An aspartate on a loop of the target, a SET domain-containing protein, sits where the heavy and light chains of an antibody Fv meet. All structures and outcomes here are computed rather than measured, so read every change in binding as a prediction.

Target sequence: MVSTLEEIGEVMHGLVQCAKVFVATSSDKGVGVFAACDMNEGEIVERGIVRRLPATFDGNASPYVFTWSEDRTVWAIGSGCSTFYNCSETPNAKMRRDFENDTFEITALRPISKGEELTHVYKSLQWRGCFADLR

Starting antibody: VH: EVQLVQSGAEVKKPGESLKISCKGSGYTFTDYSIAWVRQMPGKGLEWMGMIFLKYDVIRYSPSFQGQVTISADKSITTAYLQWSSLKASDTAMYYCARFDVKSSIPLDYWGQGTLVTVSS VL: DIVMTQTPLSSPVTLGQPASISCRSSQSLVDDEGDTLLSWLQQRPGQPPRLLIYKASNRFSGVPDRFSGSGAGTDFTLKISRVEAEDVGVYYCMQTVQLPYTFGGGTKVEIK

A model of the two together, with the target as the first chain:
Amino acid sequence: MVSTLEEIGEVMHGLVQCAKVFVATSSDKGVGVFAACDMNEGEIVERGIVRRLPATFDGNASPYVFTWSEDRTVWAIGSGCSTFYNCSETPNAKMRRDFENDTFEITALRPISKGEELTHVYKSLQWRGCFADLR
Amino acid sequence: EVQLVQSGAEVKKPGESLKISCKGSGYTFTDYSIAWVRQMPGKGLEWMGMIFLKYDVIRYSPSFQGQVTISADKSITTAYLQWSSLKASDTAMYYCARFDVKSSIPLDYWGQGTLVTVSS
Amino acid sequence: DIVMTQTPLSSPVTLGQPASISCRSSQSLVDDEGDTLLSWLQQRPGQPPRLLIYKASNRFSGVPDRFSGSGAGTDFTLKISRVEAEDVGVYYCMQTVQLPYTFGGGTKVEIK
Repeated sequence: MVSTLEEIGEVMHGLVQCAKVFVATSSDKGVGVFAACDMNEGEIVERGIVRRLPATFDGNASPYVFTWSEDRTVWAIGSGCSTFYNCSETPNAKMRRDFENDTFEITALRPISKGEELTHVYKSLQWRGCFADLR
Repeated sequence: EVQLVQSGAEVKKPGESLKISCKGSGYTFTDYSIAWVRQMPGKGLEWMGMIFLKYDVIRYSPSFQGQVTISADKSITTAYLQWSSLKASDTAMYYCARFDVKSSIPLDYWGQGTLVTVSS
Repeated sequence: DIVMTQTPLSSPVTLGQPASISCRSSQSLVDDEGDTLLSWLQQRPGQPPRLLIYKASNRFSGVPDRFSGSGAGTDFTLKISRVEAEDVGVYYCMQTVQLPYTFGGGTKVEIK
């Protein structure tokens, strides 16, 4: 039997790592994502995976999904806290997407204090109808 | 060498079905999207829709949703555009073009076009 | 849908002189990576379109350096520094920042 991941020649990382953040009520935006600890600039806030949605799904009306291809045809929903980050014109976090491996990382753009809300900009902010009020 | 070779010109009557093809070669077919573009006589270009071959995701322009069917057969590296019942207003040149999704280069290579003429 | 507006509709040019084609979009074409998803296509008479410029200013492989693209946000320009006879045709801008993809109405370049 294979007893460790090292015996197969690669170090595996946890695919979903979201313990540095939590979802809580925001007074004017429903819910938001908040820092559970202090974080440095460049620190990984959250790692996760996505589930690609069925080929018939069109996510233009849903704020909880992400475009998941450079040609804008694929939609996905992410693990952990990924769907609950609010948008900001001055975000303190950025999502990096790996369309090949169906993973994402969210990184801090500046130092983040415990209890501070994390915000980023969704790729589809400028064109999906569900984001019209934020433009 | 990257090539998209389309099926030949078609002369049809209203109400007939039609399926035209676009065969890709010289590249890994499933790593790209194939778009279909209409050009009506003397007019500009219209994006009809696209298939992302890796996941078989198909998207249509609202103007063409329900008017055509986009499909592909990966085993022969061929994409298709299909009408169940042609109209005279479908008379146009139809192009396929590929989207290099990895490099984010849209419509980098084009087929030669398929002229479809629909007249009674 | 993003509306793409090209000017002029027709651009007669003396051989060897520059040509300039404008394209304006109804919305920003900048994605969250900072890339501007505007392309320029050339369609010579009787031929399929071919890609000239992508991401506003990148020349596609095999495109002569007399073609250059510029602009950001909503206002874009394709320039041909010295027009040659083979440059006759219709030029289209295209956005791919969102579906449906949309084209400008085209600009015909012709020799005076």

Numbering runs sequentially along each chain, with no antibody scheme. Antibody residues are marked heavy or light, and the rest belong to the target. The aspartate, Asp71, hydrogen-bonds to heavy Ser33 and lies against heavy Met50, heavy Phe99 and heavy Val101. Its neighbor Arg72 forms a salt bridge with light Asp31. Each candidate is made from the incumbent, the best design so far, and compared with it.

What does heavy S33N + heavy V57G do? Predicted binding is far weaker. Heavy Ser33 bonds to Asp71 in the incumbent, while heavy Val57, in CDR-H2, rests on Ala55 and Thr73. Asparagine may crowd the aspartate and glycine has no side chain to pack, but the candidate yields no reliable bound structure in which to check either idea.

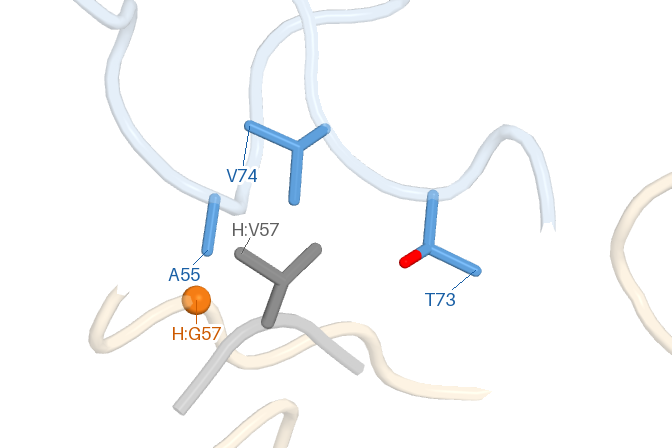
Heavy V57G beside Ala55, Thr73 and Val74, with the old side chain in gray, the new residue in orange and the target in blue. Each close-up shows one of several predicted models, with close polar atoms joined by dashes; the text goes by what most predictions agree on, which may be fewer bonds.

How about heavy S33A + heavy V101T + light V97F? This also gives much weaker predicted binding, with no trustworthy placement on the target. Alanine lacks the hydroxyl that serine offers Asp71, and threonine makes a packing partner of that aspartate more polar. Light Val97 holds Arg72 through its backbone, which a bulky ring might shift. Any of these could contribute.

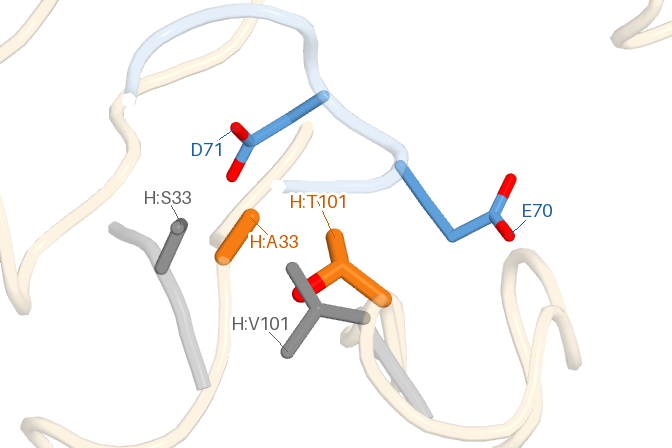
Heavy V101T and heavy S33A near Glu70 and Asp71.

What happens with heavy F52N alone? Predicted binding is stronger, and this candidate becomes the incumbent. The CDR-H2 phenylalanine lies against Ser69 and Val74, whereas asparagine hydrogen-bonds to Asp71 and Thr73, and heavy Tyr55 now covers Val74. A small amide apparently suits this polar loop better than a ring does.

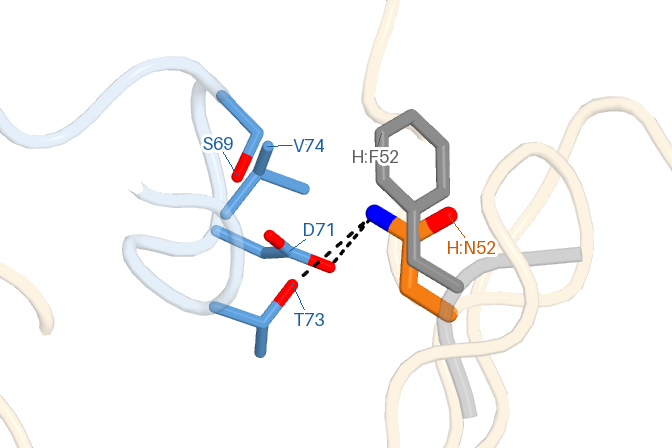
Heavy F52N among Ser69, Asp71, Thr73 and Val74.

Where does heavy N52Y + heavy F99M + light L99I lead? To far weaker predicted binding. Tyrosine removes the amide that bonds to Asp71 and Thr73, methionine replaces the CDR-H3 ring over Glu70 and Asp71, and isoleucine reshapes the CDR-L3 side chain against Arg72 and Thr73. Disturbing several sides of one loop may be too much, though the modeled complex is too uncertain to show how.

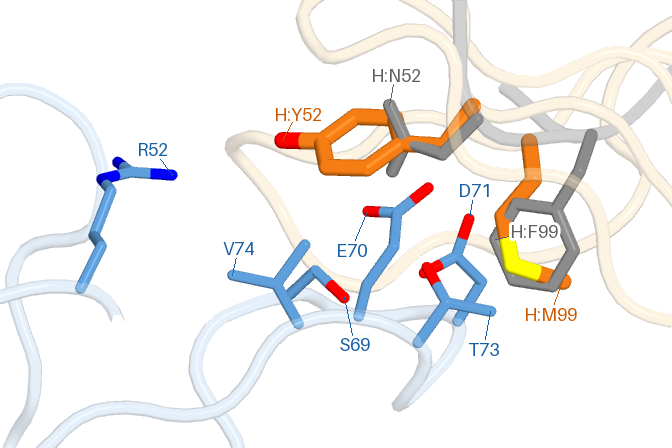
Heavy N52Y and heavy F99M around Ser69, Glu70, Asp71 and Thr73.

What would you expect from light E33Y + light L99N? Computed binding comes out weaker. Light Glu33 only grazes Lys94 and Arg97 in the incumbent, while tyrosine lies on Arg97 and bonds to its backbone. However, light Asn99 gives up leucine's contact with Arg72 and Thr73, and the salt bridge from light Asp31 to Arg72 disappears. Those losses plausibly outweigh the gain.

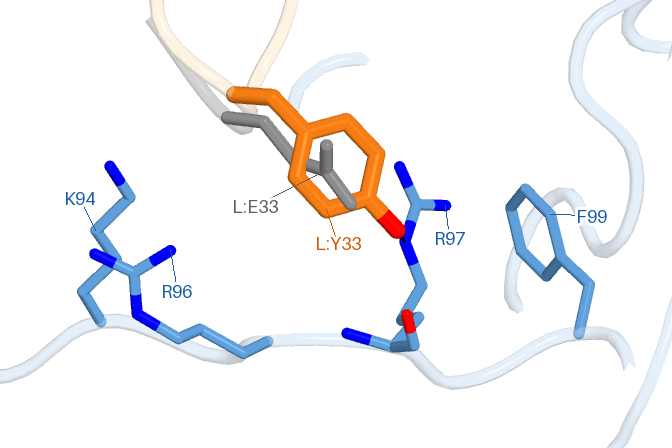
Light E33Y near Lys94, Arg96 and Arg97.

And heavy Y55R + heavy V57I + light Y101E? Predicted binding is about the same, so the incumbent stays. Heavy Arg55 keeps tyrosine's packing against Arg52 and Val74 and bonds to the backbone of the target's Phe99, but it brings positive charge close to Arg52. Heavy Ile57 additionally reaches Val74, while light Glu101 loses tyrosine's bond to the Asp71 backbone. Gains and costs may cancel.

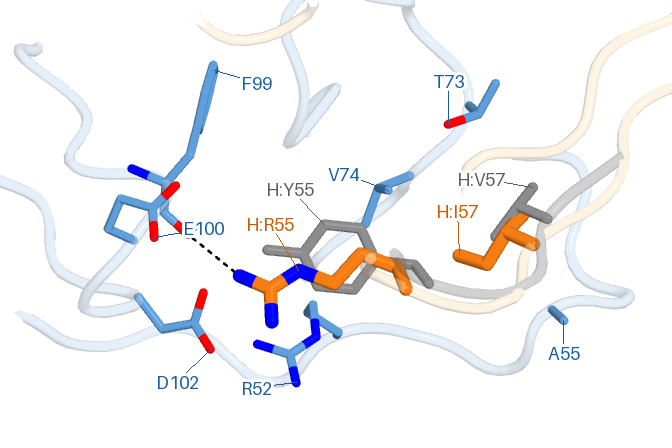
Heavy Y55R and heavy V57I with the target's Arg52, Ala55, Val74 and Phe99.

How does heavy K102L + light V97Y fare? It leaves predicted binding essentially unchanged and is not kept. Heavy Lys102 merely brushes Glu100, and leucine finds no lasting partner. Light Tyr97 retains the backbone bond to Arg72 and adds packing and a hydrogen bond with Trp127. The contacts do not explain why these additions bring no benefit.

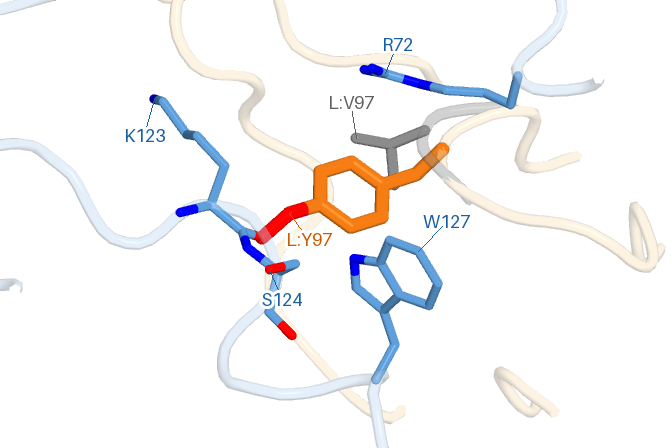
Light V97Y beside Arg72, Lys123, Ser124 and Trp127.

What follows from heavy F99Y + light L99A? Binding is predicted to be far weaker, and no dependable complex emerges. Tyrosine adds a hydroxyl to the ring lying on Glu70 and Asp71, where there may be no room for it. Alanine removes most of the side chain that meets Arg72 and Thr73. The two effects cannot be separated here.

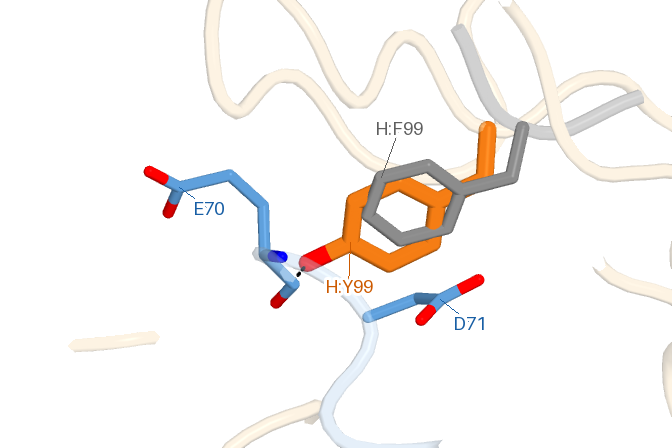
Heavy F99Y next to Glu70 and Asp71.

What of two valines turned to leucine, heavy V101L + light V30L? Predicted binding grows stronger, and both substitutions are carried forward. Heavy Leu101 sits against Asp71 as valine does, and light Leu30 likewise only skims Lys123. Elsewhere, heavy Tyr55 gains contact with Ser69 and light Glu33 bonds to the Arg97 backbone. The benefit may come from a subtle reseating of the loops, since the direct partners are unchanged.

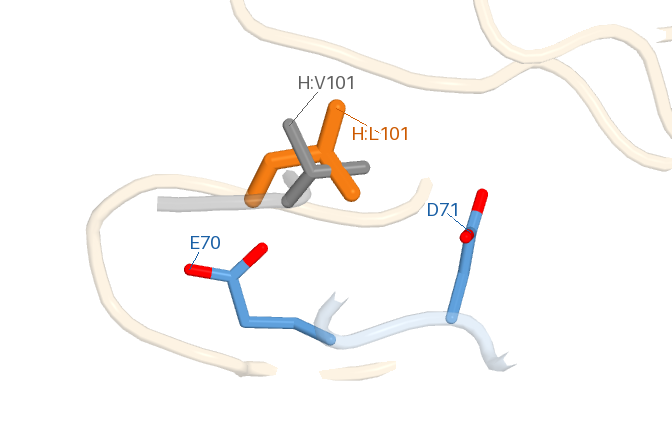
Heavy V101L beside Glu70 and Asp71.

Which way does heavy Y32S + light D32L + light Y101L go? Toward stronger predicted binding, making it the new incumbent. In CDR-L1, light Asp32 has a salt bridge with Arg97, while leucine nestles among Phe66, Met95, Arg97 and His120. Covering that partly nonpolar patch could be worth more than an ion pair that competes with water. Light Leu101 drops the bond to the Asp71 backbone, and heavy position 32 has no stable contact either way. Meanwhile heavy Arg59 bonds to the Ala55 backbone, heavy Leu101 reaches Glu70 and light Glu33 leans on Arg97, although heavy Tyr55 leaves Ser69. Light Leu32 is a plausible contributor, but it is not tested alone.

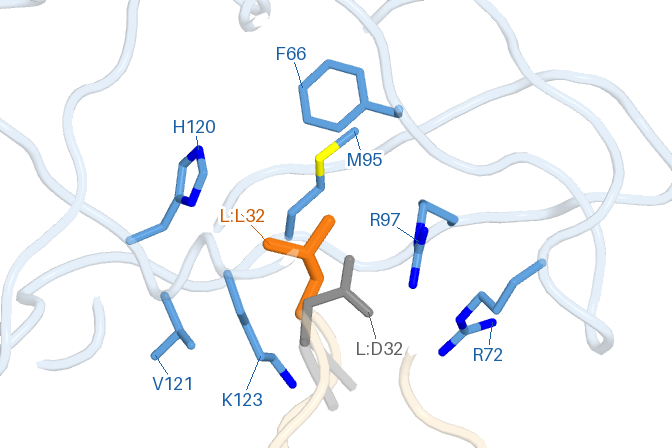
Light D32L among Phe66, Met95, Arg97 and His120.

What does heavy S33R do beside the aspartate? It makes predicted binding far weaker. Arginine might seem a natural partner for Asp71, yet replacing the serine that bonds there leaves no credible bound arrangement. The space is probably too tight for so long a side chain, whatever its charge.

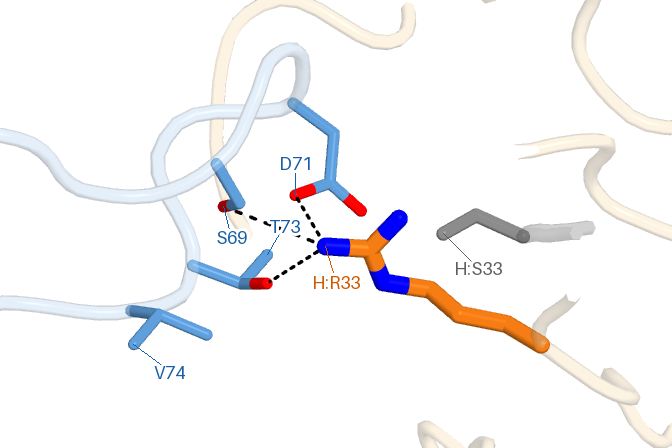
Heavy S33R with Ser69, Asp71, Thr73 and Val74.

How does heavy V57H + heavy R59S + light L32S compare? Its predicted binding is much weaker. Heavy His57 keeps valine's contacts, adding Val74 and a bond to the Thr73 backbone. Heavy Ser59 still touches Thr73 but loses arginine's bonds to the backbones of Ala55, Phe57 and Thr73. Light Ser32 trades leucine's patch for a bond to Arg97 and contact with Tyr122, and light Glu33 stops packing against Arg97. Shortening the arginine and the leucine seems the likeliest cost.

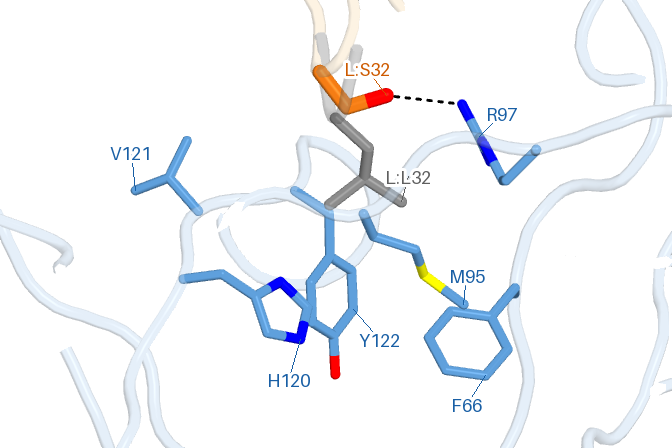
Light L32S near Phe66, Met95, Arg97, His120 and Tyr122.

What if heavy L107F + light L30V + light L101Y restores two starting residues? Predicted binding holds about level, and the incumbent remains. Heavy position 107 makes no lasting contact, and either side chain at light 30 now meets Val121. Light Tyr101 recovers its bond to the Asp71 backbone while heavy Arg59 loses its bond to Ala55. This suggests, without proving it, that neither reverted leucine is essential.

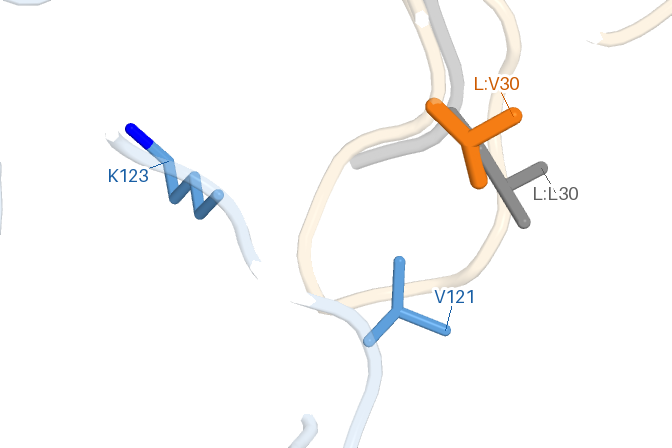
Light L30V beside Val121 and Lys123.

What comes of adding charges with heavy L101R + light L32E? Weaker predicted binding. Heavy Arg101 lies against Glu70 and Asp71 as leucine does, without forming a salt bridge. Light Glu32 pairs with Arg72 and Arg97 but abandons leucine's packing. Also gone are the light Asp31 bridge to Arg72, the heavy Arg59 bond to Ala55 and the light Glu33 backbone bond to Lys94. The new ion pairs seem not to repay what they displace.

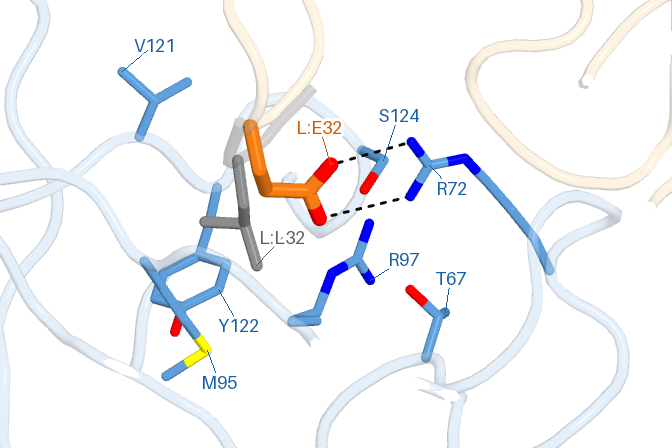
Light L32E with Arg72, Met95 and Arg97.

And what about heavy Y55Q + heavy D56V + heavy R59W? Modeled binding is far weaker. Heavy Gln55 bonds to Arg52 in place of tyrosine's packing and keeps Val74, while heavy position 56 hardly reaches Ala55 in either form. Heavy Trp59 rests on Thr73 but makes none of arginine's backbone bonds. Light Leu32 gains a backbone bond with Met95 as light Glu33 loses its own to Lys94. Suspicion again falls on removing heavy Arg59, though other substitutions accompany it both times.

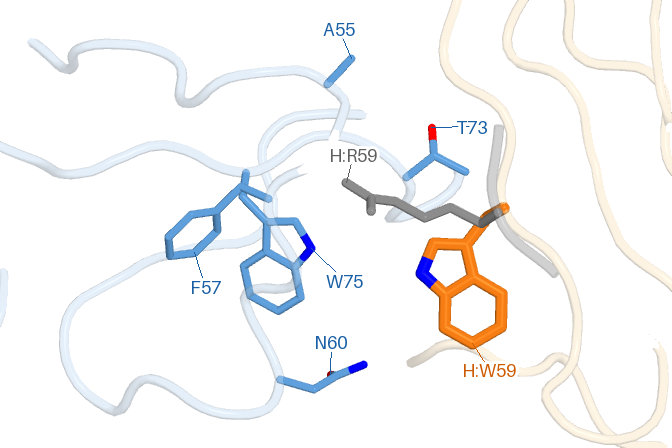
Heavy R59W near Ala55, Phe57, Thr73 and Trp75.

The best design of the series carries heavy Y32S + heavy F52N + heavy V101L + light V30L + light D32L + light Y101L. Its predicted binding is far stronger than that of the start, and its interface is modeled with moderate confidence.

Final antibody: VH: EVQLVQSGAEVKKPGESLKISCKGSGYTFTDSSIAWVRQMPGKGLEWMGMINLKYDVIRYSPSFQGQVTISADKSITTAYLQWSSLKASDTAMYYCARFDLKSSIPLDYWGQGTLVTVSS VL: DIVMTQTPLSSPVTLGQPASISCRSSQSLLDLEGDTLLSWLQQRPGQPPRLLIYKASNRFSGVPDRFSGSGAGTDFTLKISRVEAEDVGVYYCMQTVQLPLTFGGGTKVEIK

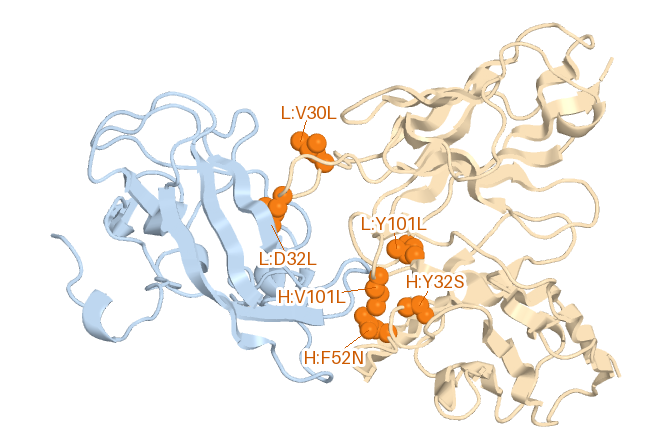
The whole final complex, with the target in pale blue, the antibody in pale orange and the side chains that differ from the start as orange spheres.

So what does this target want? The predictions favor a close fit around the loop from Glu70 to Thr73. Small polar side chains, heavy Ser33 and heavy Asn52, bond to Asp71, and these two choices have the support of single substitutions. Around them, heavy Phe99, heavy Leu101 and light Leu99 supply nonpolar packing, and light Asp31 pairs with Arg72. On evidence from combined substitutions, the predictions also favor arginine at heavy 59, reaching the target's backbone, and leucine at light 32, covering the patch by Phe66 and Met95. They argue against bulky residues at heavy 33 or heavy 52, against shrinking light Leu99 or light Leu32 or making them polar, and against adding a charge merely because an opposite one lies nearby.